# Side-chain choices in a minibinder against a nuclear transport factor 2 family protein

The target is a nuclear transport factor 2 family protein from Sphingomonadales.

Target sequence: MGRQETALMVLGEIKTGAIDPARFEPDGIWWSNAGFSLSIAEFNGLLGLLHEQTEAGIAVTPGRVLEVDDTVVIEATSHAMLRNGTRYDNRYAFLFRFEDEVLSEVREYSDTAHVFQTFDLQT

Starting minibinder, 76 residues: SAFDDLIERLERAEEELEARDSPKAEKQLGAVRALLKFARQFERQFAGLPSGDPEVRAEEARKVLQLERALDAVMQ

Structure prediction before any mutation:
């Protein structure tokens, strides 16, 4: 499976509430421009907590996909309806760094204030 | 700081969950560890802001409450 397909699969799994840790090196990380660096288990814990607040998960729609050397860059948007009736929409750039065909790091650039303002404050 | 009690609760929850061996505890542990990282980073952020500003104190209290509610949800 190619690197771009792997990265797109990861983004598609966000809607399910957990991404597959087997796609990552054991010490793989998910970094956010909010300054948080999480292990994949920590990311899935957080993602699960957010997922439980939604009616049907956070749907991520990929846009432009670029690949240079060991990195796949994907621009994306997301949408979710929260159980409390609030709408969540965000915009992203994701950098997926690979060691061979295995993910070592995801760097997420997004509107991080929007996440904290939308989730948990509406309950 | 306003985060002290929350961080202690998170550290206790982490310790308790590390002692368990179940898929549920594994998922809970990931969430608790993420919340602990958030709490420590927010504590640092607010420590760098004017301590006498009531809007800063109010936002700090809201963040603490938000993370406490998240921990409660994780541990249910």

Everything said here about structures and binding comes from computational prediction, not from measurement.

## Binder helices 2 and 3

The first mutant, p.Gly30Asp, ranks worse than the starting design, which serves as the reference (the best design so far). Binder Gly30, in helix 2, only grazes target Ala41, Glu42 and Gly45, whereas the aspartate rests against Ala41. Binder Gln41 also shifts from target Phe36 to Gly35. A carboxylate near target Glu42 could be unfavorable, but these contacts do not establish the cause.

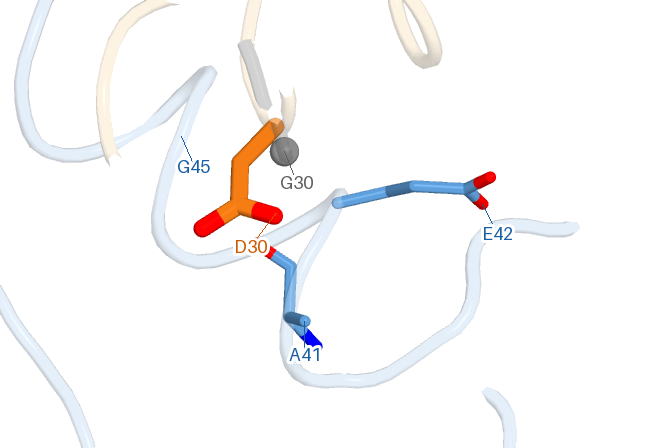
The p.Gly30Asp site, with the old residue in gray, the new side chain in orange, and target Ala41, Glu42 and Gly45 in blue. Only one of the repeated predictions is pictured each time, with dashes for its possible hydrogen bonds; the text counts only contacts that most of the models share.

With p.Ala34Val+p.Lys63Glu+p.Gln66Glu, predicted binding is greatly reduced. In the reference, binder Ala34 lies against target Glu42, while in helix 3 Lys63 brushes target Phe116 and Gln66 hydrogen-bonds to that residue's backbone. The mutant cannot be placed reliably on the target. Two new glutamates may suit a site containing Glu42 and Asp120 poorly, and valine may crowd position 34, but their effects cannot be separated.

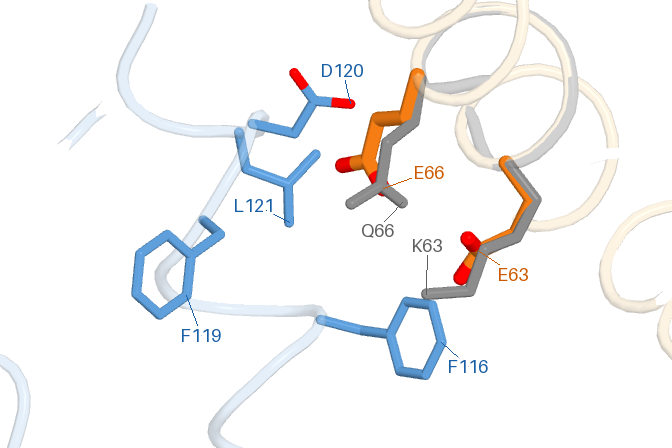
Substitutions p.Gln66Glu and p.Lys63Glu, overlaid on the earlier design's pose, with target Phe116, Phe119, Asp120 and Leu121.

Predicted binding is essentially unchanged by p.Arg69Lys. Arg69, in binder helix 3, makes marginal contact with Thr123 at the target's C-terminus, and lysine settles against it more fully. Both side chains are long, flexible and positive, which probably makes them interchangeable here. The reference keeps its arginine.

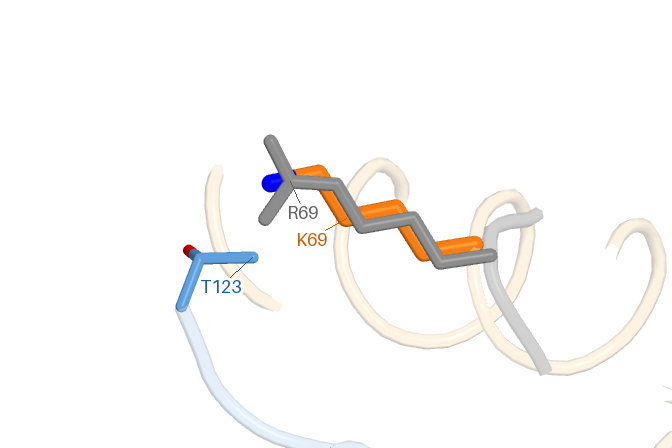
Substitution p.Arg69Lys beside target Thr123.

At the same position, p.Arg69Tyr comes out behind in the prediction. Arginine's faint contact with target Thr123 gives way to an equally faint one with Gln122. A plausible reading is that tyrosine gives up the charge and flexibility that arginine and lysine share, without finding a surface for its ring.

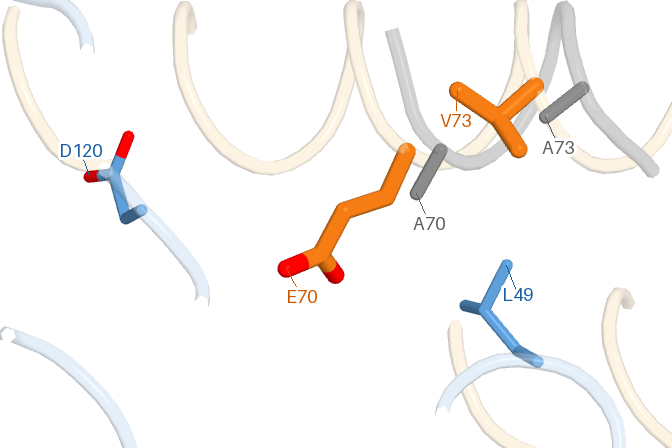
Substitutions p.Ala70Glu and p.Ala73Val with target Leu49 and Asp120.



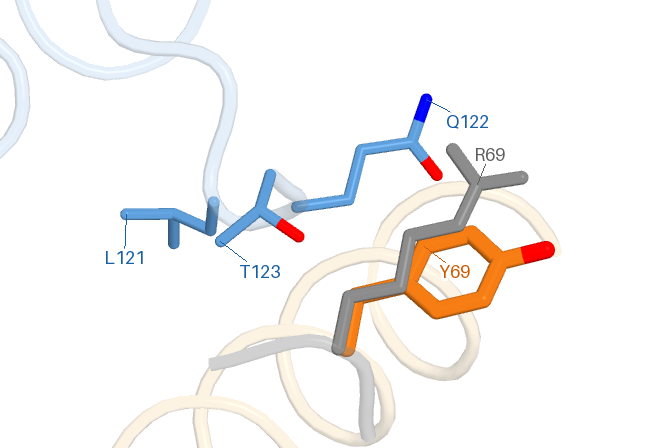
Substitution p.Arg69Tyr with target Leu121, Gln122 and Thr123.

## The face of binder helix 2

The combination p.Arg33Met+p.Leu35Lys+p.Phe38Tyr falls far behind in the prediction. In the reference, binder Arg33 leans on target Glu42, binder Leu35 skims target Leu49, and binder Phe38 sits among target Phe36, Leu46 and Phe116. No dependable complex emerges for the mutant. A hydroxyl in that hydrophobic cluster, a charge replacing leucine, or the loss of a positive charge beside Glu42 could each be responsible.

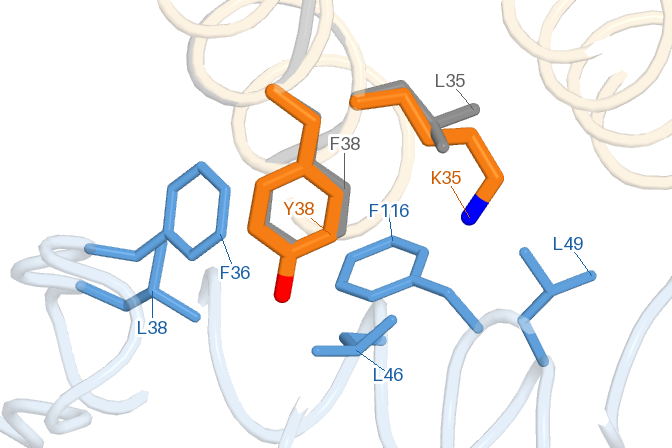
Substitutions p.Phe38Tyr and p.Leu35Lys, overlaid on the earlier design's pose, with target Phe36, Leu38, Leu46, Leu49 and Phe116.

On its own, p.Ala31Asp sharply reduces predicted binding. Binder Ala31 fits against Gly45 in a target helix, and with aspartate the binding geometry becomes uncertain. Because glycine has no side chain, it lets a neighboring helix approach closely. Such a spot likely has room for a methyl group but not for a carboxylate and the water it needs.

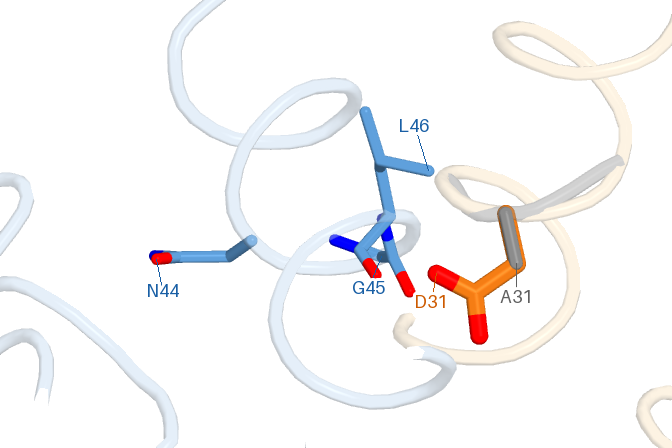
Substitution p.Ala31Asp, overlaid on the earlier design's pose, with target Asn44, Gly45 and Leu46.

The charge reversal p.Lys37Glu ranks far worse than the reference. Binder Lys37 lies along target Glu42, forms a salt bridge with it, and hydrogen-bonds to the backbone of target Ser37. The mutant has no trustworthy docked arrangement. Glutamate cannot donate that hydrogen bond and would face a like charge, so the probable explanation is that attraction turns into repulsion.

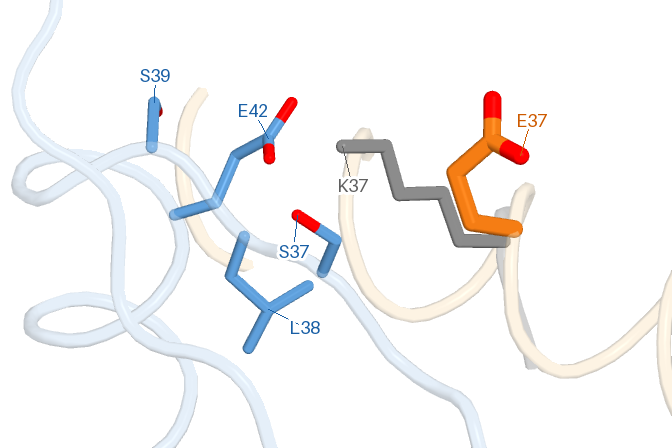
Substitution p.Lys37Glu, overlaid on the earlier design's pose, with target Ser37, Leu38, Ser39 and Glu42.

For p.Phe42Ile, predicted binding is also heavily reduced. Binder Phe42 meets target Phe116, whereas the isoleucine mutant cannot be positioned with confidence. Isoleucine is hydrophobic too, but shorter and branched near the backbone, which suggests that reach and shape matter here. The starting design is still the reference.

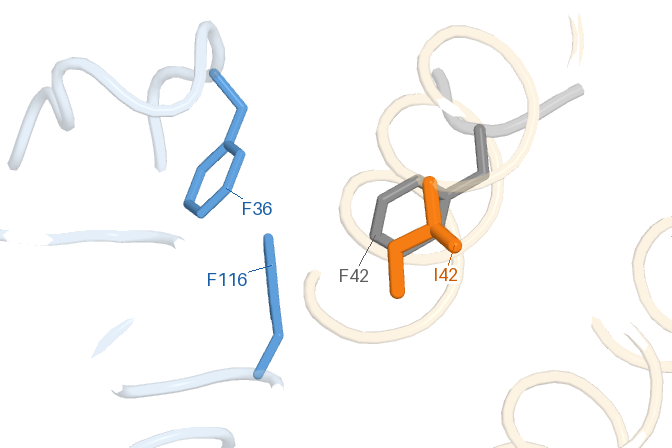
Substitution p.Phe42Ile with target Phe36 and Phe116.

## Binder helix 3, near target Leu49 and Phe116

The mutant p.Ala73Arg ranks better and becomes the reference. Binder Ala73 hardly reaches target Leu49, but arginine lies against both Leu49 and Gln53. Binder Gln41 also gains contact with target Gly35. Arginine seems suited to this mixed surface, since its methylene groups can cover a leucine while its charged tip stays in polar surroundings.

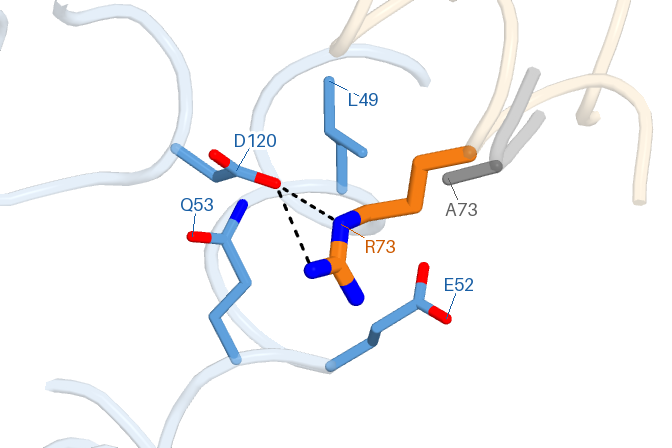
Substitution p.Ala73Arg with target Leu49, Glu52, Gln53 and Asp120.

Adding p.Gln66Trp greatly improves predicted binding. In the reference, binder Gln66 hydrogen-bonds to the backbone of target Phe116 and touches Gln122. Tryptophan instead nestles against target Phe116 and Leu121 and hydrogen-bonds to the backbone of Phe119, while binder Arg69 picks up target Leu121. The indole probably helps by burying hydrophobic surface while still offering an NH donor. The reference now carries Trp66 and Arg73.

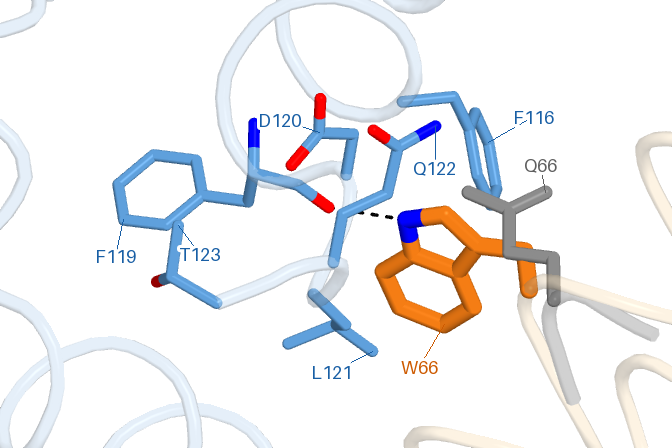
Substitution p.Gln66Trp with target Phe116 and the stretch from Phe119 to Thr123.

Against this reference, p.Phe42Trp+p.Trp66Met+p.Arg73Ile ranks far worse. Binder Trp42 retains target Phe116 and adds Phe36. Binder Met66 touches target Phe116 and Asp120 but lacks the Leu121 contact and the Phe119 hydrogen bond, and binder Ile73 holds target Leu49 while losing Leu121. Elsewhere, binder Ala34 parts from target Leu38, and binder Phe38 and Lys63 part from target Phe116. A looser fit around Phe116 and the tail plausibly explains the drop, though no single substitution can be blamed.

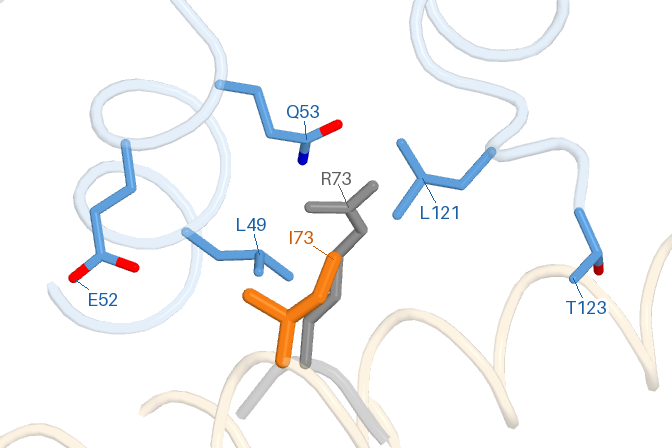
Substitution p.Arg73Ile with target Leu49, Glu52, Gln53, Leu121 and Thr123.

## Helix 2 and the binder's C-terminal end

With Trp66 and Arg73 in place, p.Gly30Asp leaves predicted binding about the same and is not kept. Once again, glycine's glancing contacts with target Ala41, Glu42 and Gly45 become a firmer one with Ala41. The same substitution ranks worse in the starting design, so its effect appears to depend on the rest of the interface.

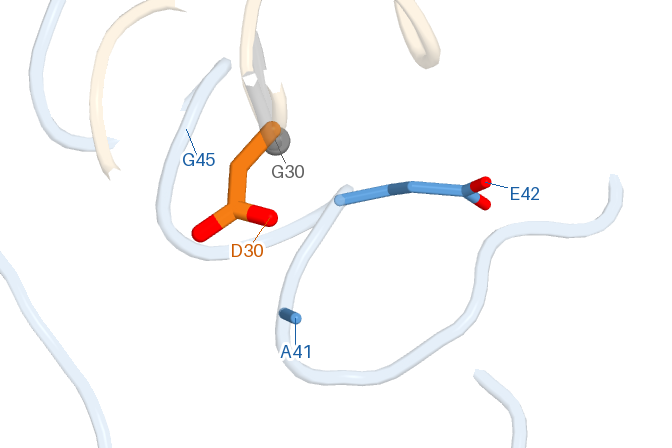
Substitution p.Gly30Asp with target Ala41, Glu42 and Gly45.

The terminal substitution p.Gln76Arg ranks about level with the reference, which stays as it is. Binder Gln76 has no consistent partner on the target, and arginine only brushes target Thr123. Chain ends are often mobile, so a light contact between two of them probably adds little.

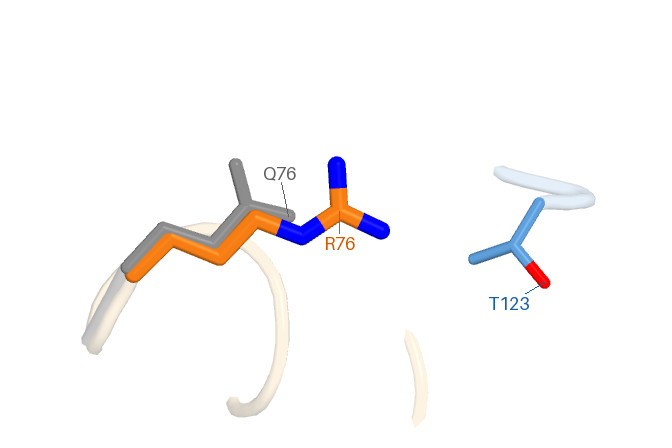
Substitution p.Gln76Arg near target Thr123.

With p.Val74Ala, the design comes out neither ahead nor behind in the prediction. Valine and alanine both contact target Leu49, which gains binder Ala31 as a neighbor and loses binder Arg73. The packing around this leucine apparently redistributes at little cost. Val74 stays in the reference.

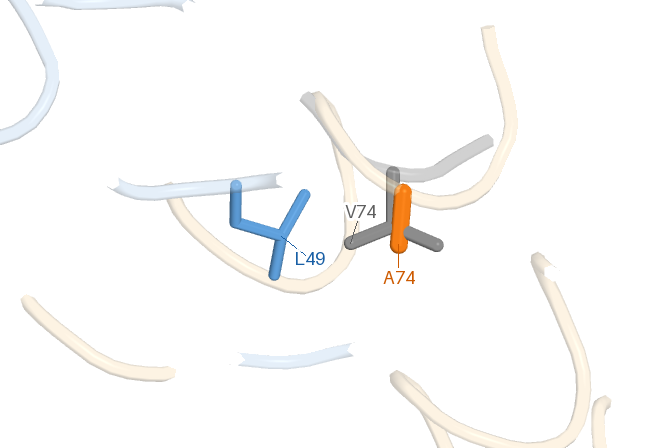
Substitution p.Val74Ala beside target Leu49.

The mutant p.Gly30Asp+p.Phe38Met+p.Gln41Asn comes out ahead in the prediction, and all three substitutions are kept. Binder Asp30 again rests on target Ala41, and binder Met38 inherits phenylalanine's contacts with target Phe36, Leu46 and Phe116. Where binder Gln41 simply touches target Gly35, the shorter Asn41 hydrogen-bonds to its backbone. Binder Phe42 also reaches target Gly35, while binder Lys37 loses its hydrogen bond to target Ser37.

Since p.Gly30Asp alone is neutral against this reference, the gain likely involves the new hydrogen bond, methionine's more adaptable fit, or both. Neither substitution is tested separately.

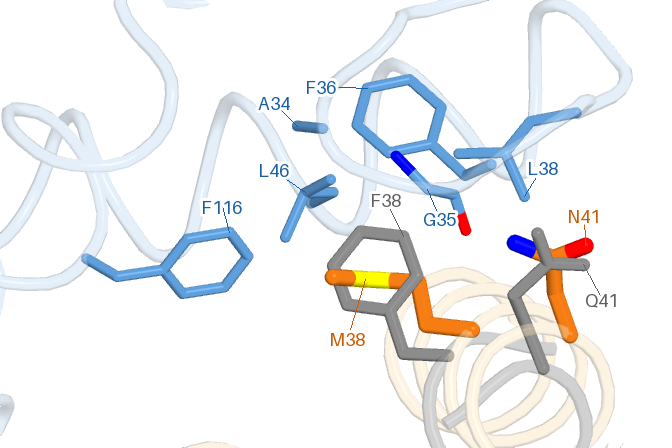
Substitutions p.Phe38Met and p.Gln41Asn with target Ala34, Gly35, Phe36, Leu38, Leu46 and Phe116.

## The whole interface

The best design overall is p.Gly30Asp+p.Phe38Met+p.Gln41Asn+p.Gln66Trp+p.Ala73Arg, which ranks far better than the start and has a confidently predicted interface.

Its sequence: SAFDDLIERLERAEEELEARDSPKAEKQLDAVRALLKMARNFERQFAGLPSGDPEVRAEEARKVLWLERALDRVMQ

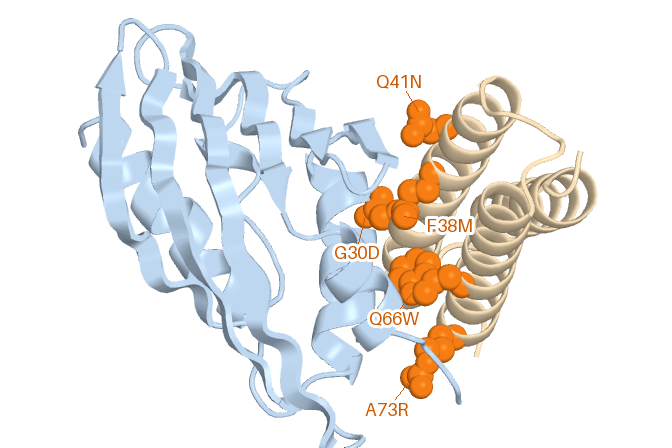
The final complex, with the target in pale blue, the binder in pale orange, and side chains that differ from the start as orange spheres.

On binder helix 2, the predictions favor a small, uncharged residue at 31 against target Gly45, and lysine at 37 opposite target Glu42. That salt bridge persists in the best design, while the Ser37 hydrogen bond appears dispensable. Position 38 suits a hydrophobic side chain, methionine or phenylalanine, among target Phe36, Leu46 and Phe116. Phenylalanine is favored at 42, and asparagine at 41 can bond to the backbone of target Gly35, though its own contribution is unknown.

On helix 3, they favor large side chains that combine packing with hydrogen bonding. In the best design, Trp66 contacts target Leu50, Phe116 and Phe119 through Leu121, and bonds to the Phe119 backbone. Arg73 covers target Leu49 and bonds to Gln53 and the backbones of Leu121 and Gln122. Arg69 bonds to the backbone of target Asp120, and in the starting design lysine serves about as well there. Binder positions 74 and 76 tolerate the substitutions tried, while position 30 depends on context.

The predictions argue against acidic residues at binder positions 31 and 37, isoleucine at 42 and tyrosine at 69. Glutamates at 63, 66 and 70 also look risky, but appear only alongside other substitutions. For position 70, the evidence is p.Phe42Met+p.Ala70Glu+p.Ala73Val, made from the starting design between the two Arg69 mutants, which ranks far worse and cannot be docked reliably. It removes the ring that meets target Phe116 and replaces two alanines that graze target Leu49, so either lost aromatic packing or added charge and bulk beside that leucine could be the cause.